Client: A glutamate held by two antibody arginines at once stands out on this acidic site. The target is bacterial large ribosomal subunit protein uL29: MNIVEIRALSDEDLLNSLEDQKEAVFNLRFQAATSQLEDMNAIRRTRRDIARIKLVVRERELAAQQGNQPSAPREKSKKGGKK

The starting antibody Fv is: VH: QVQLVQSGAEVKKPGASVKVSCKAFGYDFTSYLLHWVRQAPGQGLEWVGWIRPRTGRTRYAQKFQGRVTMTRDTSISTAYMELSRLRSDDTAVYYCARANPLLDRALDSWGQGTMVTVSS VL: DIQMTQSPSSVSASVGDRVTIACQASQYIVSYLNWYQQRPGKAPQLLIYKGSNLQSGVPSRFSGSGSGTDFTLTINSLQPEDFATYYCQQSVHSPFTFGGGTKLEIK

The two are predicted to dock like this:
Amino acid sequence: MNIVEIRALSDEDLLNSLEDQKEAVFNLRFQAATSQLEDMNAIRRTRRDIARIKLVVRERELAAQQGNQPSAPREKSKKGGKK
Amino acid sequence: QVQLVQSGAEVKKPGASVKVSCKAFGYDFTSYLLHWVRQAPGQGLEWVGWIRPRTGRTRYAQKFQGRVTMTRDTSISTAYMELSRLRSDDTAVYYCARANPLLDRALDSWGQGTMVTVSS
Amino acid sequence: DIQMTQSPSSVSASVGDRVTIACQASQYIVSYLNWYQQRPGKAPQLLIYKGSNLQSGVPSRFSGSGSGTDFTLTINSLQPEDFATYYCQQSVHSPFTFGGGTKLEIK
């Protein structure tokens, strides 16, 4: 997941995705411990996604404390033409 | 191998309730959301809701809110969907499906479906 | 709610043909789009997740493309086992709505 994809999620779906990724890390660690994990980088990637999701959660919490909300999903921030 | 096995077909009268079960095999039941999706005869797929088996937390589509209840028993790796106050337009095949967080919540394994027929 | 519109609703094609199925979301969904195949009398099966990623075990003749609101499923060199109904689904916002389906009939 990149930051654009994470920021497109609603508050509820963002928090649900965080829970999903935490459960996925636990399961991947179990697969690694039993020599069943085919992609050893999956743990690292999932941890990075958790960190990005937590960052967006914190941003929204701070905006809510100030009475502001983060902008609507960032259609304008999608970079057209980038190759 | 990942497998979801559902309970058998049901025939109900309008106003009754139905409870469909979905037993999980071959994976850690508590690590994946389980979704329920229905399909009326000759029609497309309609999302009903999901349950998080570890906590029992649920989310339902608004058209089912107040009529659907999703539960689970983690000791037997089984999820349940109960639909009350049945109407003839609830006649459908009801599927459970596992959401995979590594596939961005795509439904990567489906039960065989349970036909629920509601007729007067 | 995000409405998902598939076109065409049905298509007839011969073995060996290329078939293209379109899916349009009523709102920007980035790339949170999945494709499922449902053979007659069977449960749906995942083909493609997140717009273009092929699920394990799915033949390489299947491909997905698109982002934002407009997505395409392509089947190259159609095979007899591809006779099925195909559904798109958005997975960005609850309720996780499906398209109306495209029935592929083999001549």

How should I read its variants?

Consultant: Every structure and binding outcome here is a computational estimate, and none has been measured. H: and L: mark the antibody's heavy and light chains, each numbered sequentially. Target residues, like that glutamate, E23, have no prefix. Each design is compared with the template, the best design so far.

Client: What does H:D104N do in CDR-H3, where the aspartate only grazes M1?

Consultant: It is predicted to bind better and becomes the template. The asparagine makes no lasting contact, while H:R54 gains a salt bridge to E19. Removing a negative charge near an acidic surface probably eases repulsion.

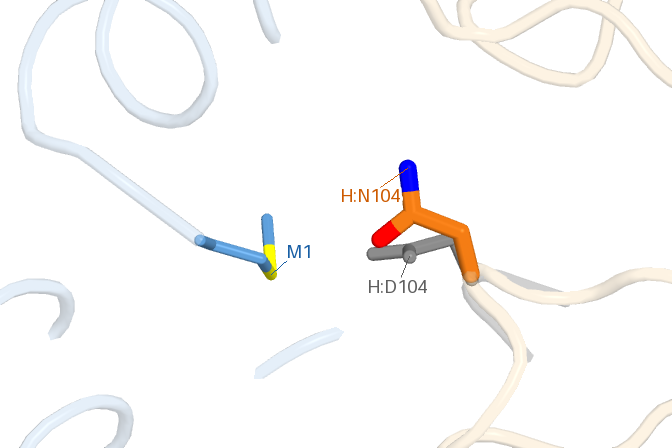
H:D104N beside M1, with the old side chain gray, the new one orange and the target blue. Here and below, any dashes link polar atoms that lie close in one sampled model; the discussion ignores those that don't recur across predictions.

Client: In CDR-H2, H:R59 lies against E12 and forms a salt bridge with it. What about H:R59Y?

Consultant: The replacement is predicted to be neutral, so the template stays. Tyrosine keeps the packing without the charge pair. New contacts elsewhere, including a salt bridge from H:R105 to D20, may offset the losses.

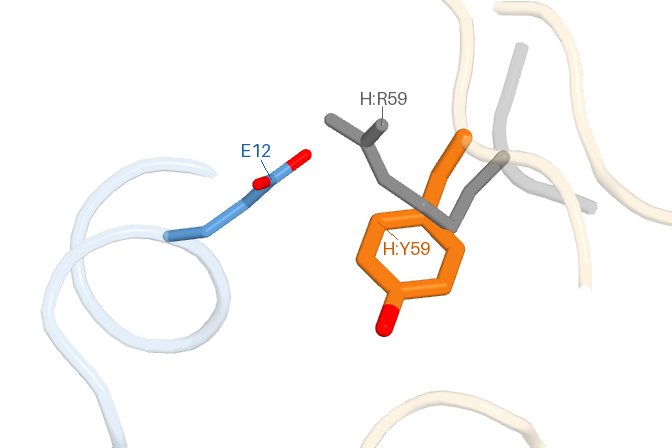
H:R59Y beside E12.

Client: And L:V30K/L:H93T? The CDR-L1 valine rests on E5, while the CDR-L3 histidine touches L9 and hydrogen-bonds to the A8 backbone.

Consultant: This design ranks far lower and is dropped. Its modelled placement is too uncertain to read contacts from, and neither replacement can be blamed alone.

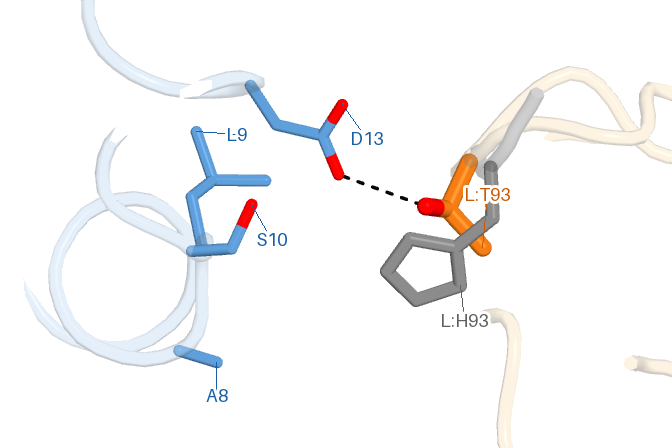
L:H93T with A8, L9, S10 and D13.

Client: H:D28, in CDR-H1, only just reaches F26 and N27. How does H:D28I fare?

Consultant: It is predicted to bind more tightly and is carried forward. Isoleucine nestles against F26, N27 and F30, and H:Y32 adds packing on N27. Two aromatic rings likely suit a hydrophobic neighbour better than a carboxylate, which is costly to strip of water.

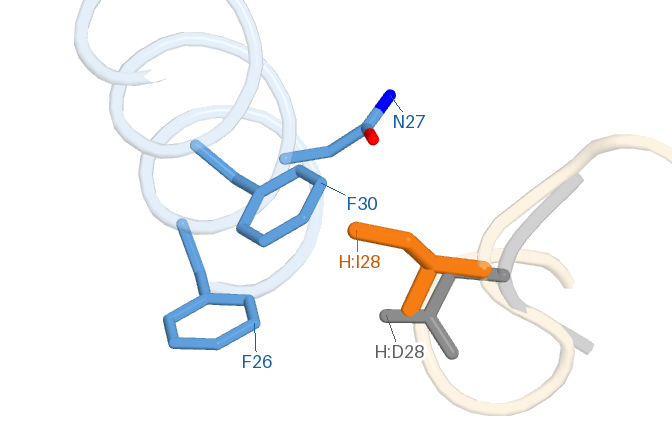
H:D28I with F26, N27 and F30.

Client: H:I28T/L:V92R changes that isoleucine and a CDR-L3 valine that skims A8, L9 and D13. What follows?

Consultant: The pair is expected to hurt and is not kept. Threonine retains only F26, arginine hardly engages the target, and L:H93 loses its hold on A8 and L9. Reduced hydrophobic coverage is a plausible cause, though the two effects cannot be separated.

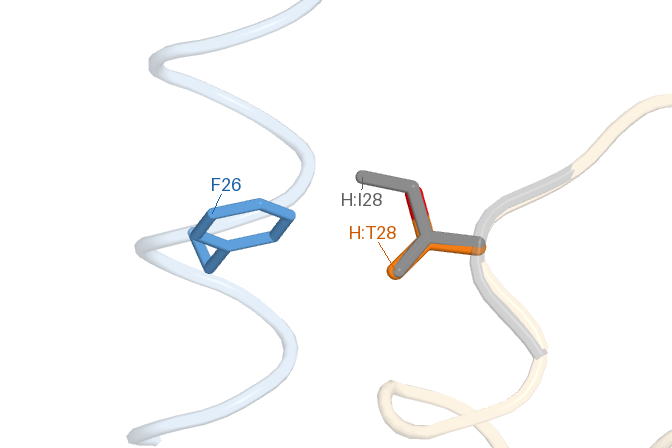
H:I28T beside F26, with the old binder laid onto the new pose.

Client: What about H:I28H/H:R52Y? Besides the isoleucine on the phenylalanines, it replaces a CDR-H2 arginine that hydrogen-bonds to N16, lies along E19 and pairs with D20 and E23.

Consultant: Predicted binding is far worse, with no reliable arrangement of the complex, so the template stands. Tyrosine cannot reproduce those salt bridges, which may matter, but the histidine could also contribute.

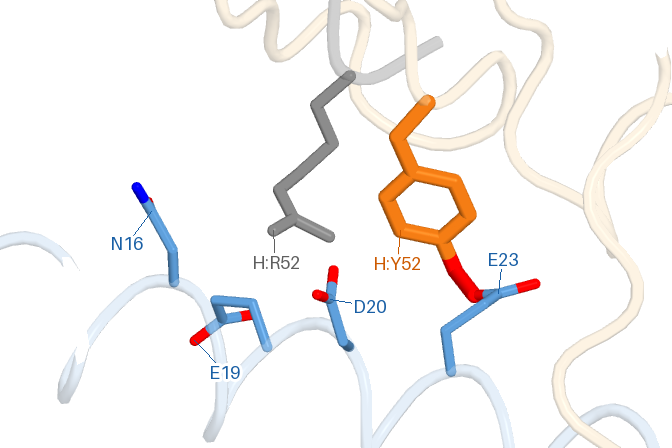
H:R52Y with N16, E19, D20 and E23.

Client: H:L102 in CDR-H3 sits against A24 and L28. What happens with H:L102W?

Consultant: It ranks far lower, and leucine stays. Tryptophan meets the same residues, but H:Y32 loses its packing on N27 and L:K50 its salt bridge to E5. The bulky ring may shift the whole antibody, at a cost that new polar contacts elsewhere do not repay.

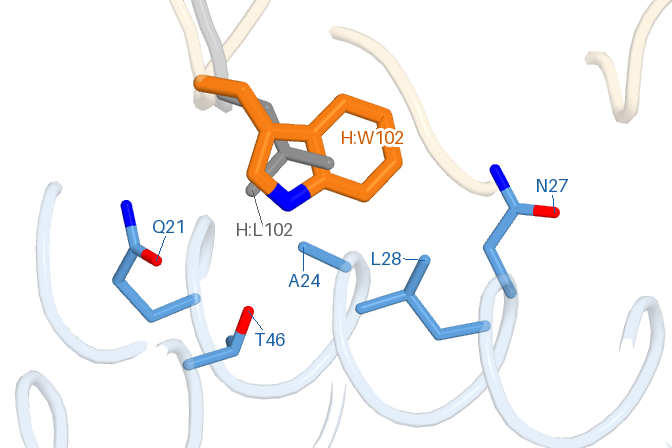
H:L102W with Q21, A24, N27, L28 and T46.

Client: And H:I28K/H:W50I? The isoleucine covers F26, N27 and F30, and the CDR-H2 tryptophan leans on N16.

Consultant: Together they are predicted to be strongly deleterious and are discarded. No dependable pose emerges. Charge beside the phenylalanines or a gap beside N16 could each be responsible.

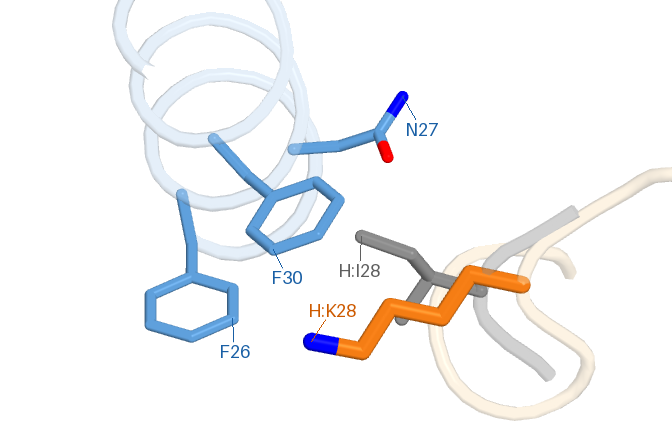
H:I28K with F26, N27 and F30.

Client: What does L:H93D do? In this template, the histidine bonds to the A8 backbone and touches L9 and S10.

Consultant: It ranks about the same, leaving the template unchanged. Aspartate gives up those contacts and sits near the like charge of D13. Meanwhile H:R105 pairs with D13 and L:V92 settles against A8, perhaps in compensation.

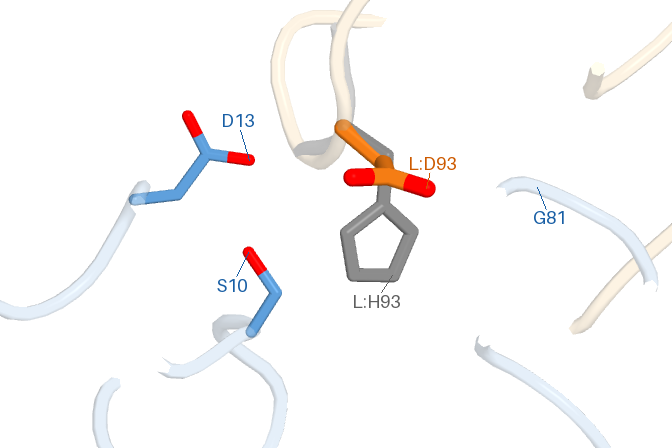
L:H93D with S10 and D13, with the old binder laid onto the new pose.

Client: H:R105, in CDR-H3, only brushes L9, D13, S17 and D20. How about H:R105Y?

Consultant: This design is predicted to bind more weakly, so arginine remains. Tyrosine packs against M1, S17 and D20 and hydrogen-bonds to S17 and Q21, yet the salt bridges from H:R52 to E23 and H:R54 to E19 disappear. Those losses, with the removal of a positive charge, probably outweigh the local gains.

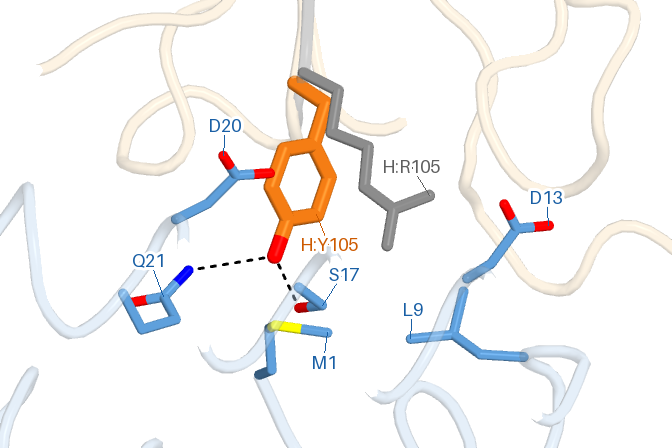
H:R105Y with M1, L9, D13, S17, D20 and Q21.

Client: What of H:S31F, where the CDR-H1 serine touches E23 and N27?

Consultant: It is expected to make little difference and is not adopted. Phenylalanine lies on F26 and N27, while H:I28 loses N27. That looks like an exchange of contacts with no net gain.

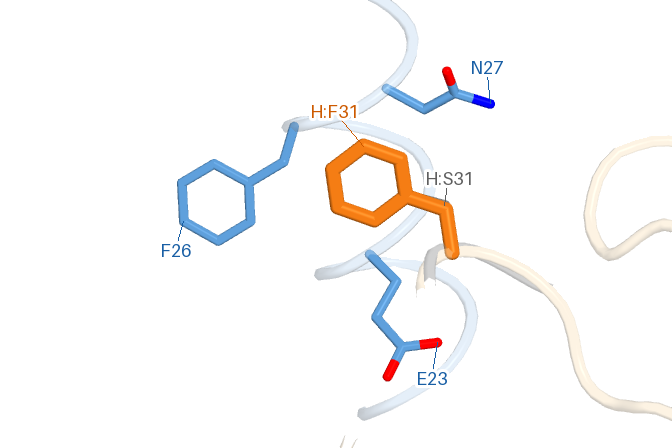
H:S31F with E23, F26 and N27.

Client: L:V30L enlarges the valine resting on E5. What is the result?

Consultant: It is expected to hurt, so valine stays. Leucine still meets E5, but L:K50 loses its salt bridge there, and L:Y32 lets go of L9 and the E5 backbone. A longer side chain may crowd this corner, which would also fit the earlier design containing L:V30K.

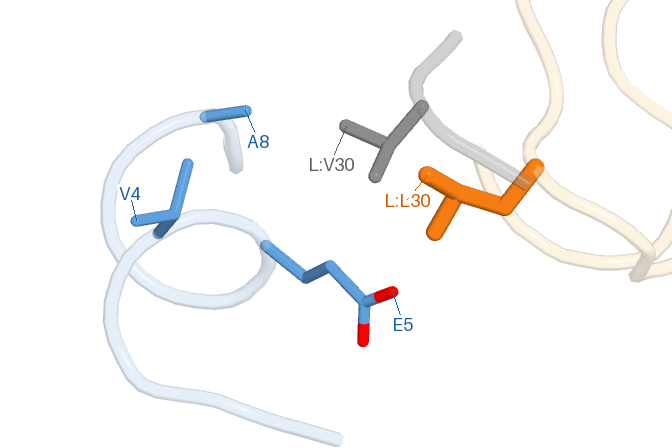
L:V30L with V4, E5 and A8.

Client: H:R54 in CDR-H2 forms salt bridges with E19 and E23. How does H:R54K compare?

Consultant: It ranks lower and is set aside. Lysine pairs only with E23, and H:I28 slips off N27 and F30. Although the charge is the same, arginine's broad guanidinium group seems better able to span both glutamates.

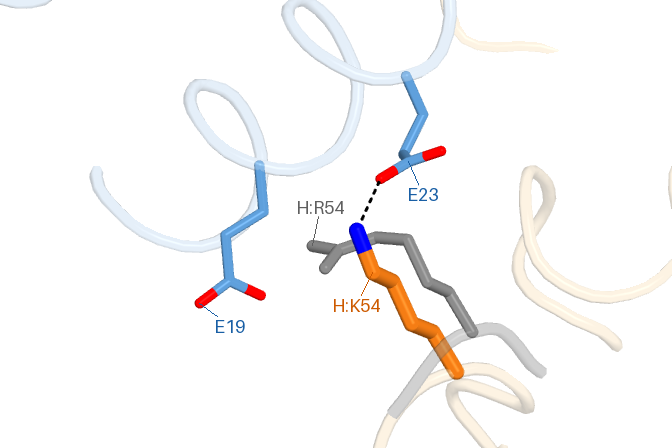
H:R54K with E19 and E23.

Client: And L:Y32H/L:V92I? The CDR-L1 tyrosine lies on E5 and L9 and bonds to the E5 backbone, while the valine skims A8, L9 and D13.

Consultant: Predicted binding is about unchanged, and the template stays. Histidine touches M1 and hydrogen-bonds to E5, while isoleucine takes up L9. The pair appears to share out the tyrosine's former job.

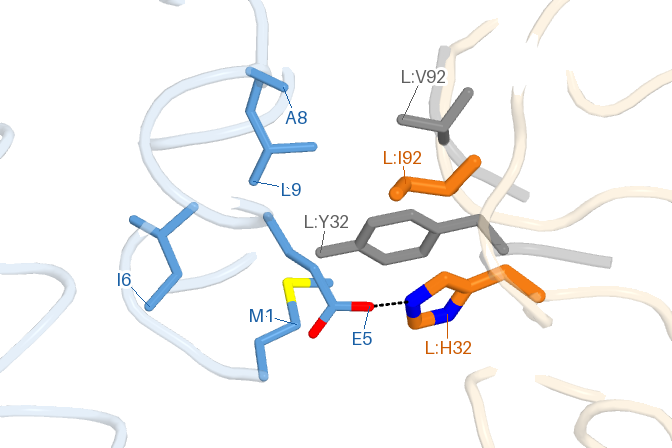
L:Y32H/L:V92I with M1, E5, I6, A8 and L9.

Client: L:V92K/L:H93D replaces that same valine and the histidine contacting A8, L9 and S10. How does it do?

Consultant: It is predicted to bind better and becomes the template. Lysine packs against A8 and bonds to its backbone. Aspartate hydrogen-bonds to the side chain and backbone of S10, though it remains near D13, which now engages H:R105 and the L:S94 backbone. Since L:H93D alone is predicted to be neutral, lysine seems to make the difference, perhaps by taking over the A8 bond and balancing the aspartate's charge. Its effect without the aspartate is unknown.

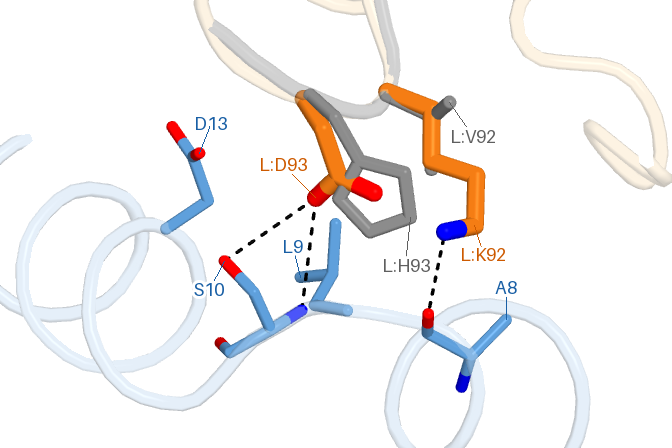
L:V92K/L:H93D with A8, L9, S10 and D13.

Client: What about L:S31A, at a CDR-L1 serine that scarcely reaches E5?

Consultant: The replacement is predicted to be neutral and is not kept. Alanine is just as peripheral, suggesting that the hydroxyl contributes little.

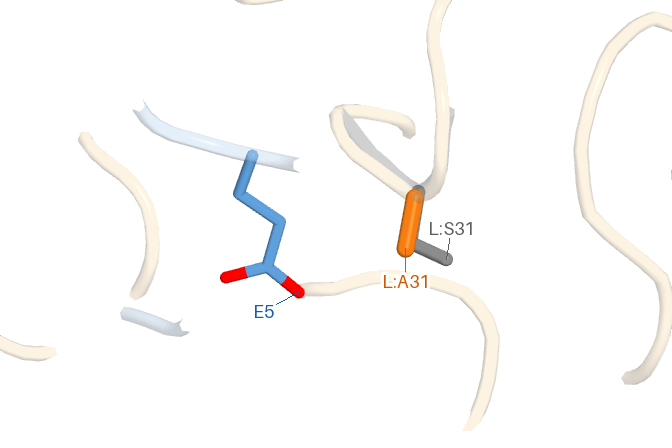
L:S31A beside E5.

Client: Which design ranks highest overall?

Consultant: The one carrying H:D28I/H:D104N/L:V92K/L:H93D, which is predicted to bind far better than the start: VH: QVQLVQSGAEVKKPGASVKVSCKAFGYIFTSYLLHWVRQAPGQGLEWVGWIRPRTGRTRYAQKFQGRVTMTRDTSISTAYMELSRLRSDDTAVYYCARANPLLNRALDSWGQGTMVTVSS VL: DIQMTQSPSSVSASVGDRVTIACQASQYIVSYLNWYQQRPGKAPQLLIYKGSNLQSGVPSRFSGSGSGTDFTLTINSLQPEDFATYYCQQSKDSPFTFGGGTKLEIK

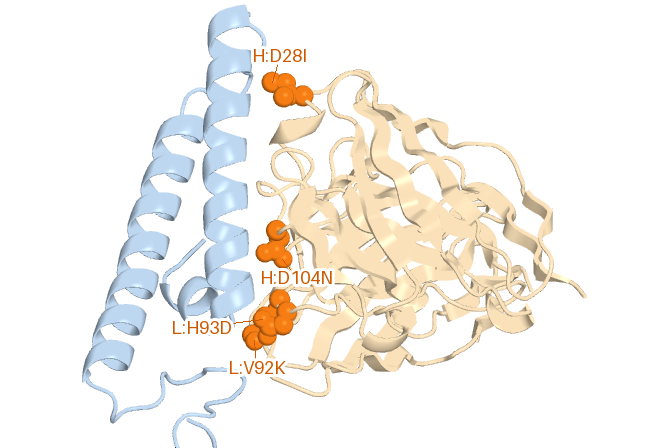
The final complex, with the target pale blue, the binder pale orange and side chains that differ from the start as orange spheres.

Client: So what does this target want from a binder?

Consultant: The predictions favor arginines facing the acidic helix: H:R52 and H:R54 at E19, D20 and E23, and H:R105 at D13, with neutral asparagine preferred to aspartate at H:104. H:W50 supplies packing on N16, while H:59 tolerates arginine or tyrosine at E12.

They also favor aliphatic side chains of fitting size: H:I28 on F26 and F30, H:L102 on A24 and L28, and L:V30 beside E5, which pairs with L:K50. Around A8 and S10, they prefer the hydrogen bonds of L:K92 and L:D93 together.

They argue against extra bulk at H:102 or L:30, aspartate at H:28, lysine at H:54 and tyrosine at H:105. In these models, added contacts can fail to repay the loss of established salt bridges.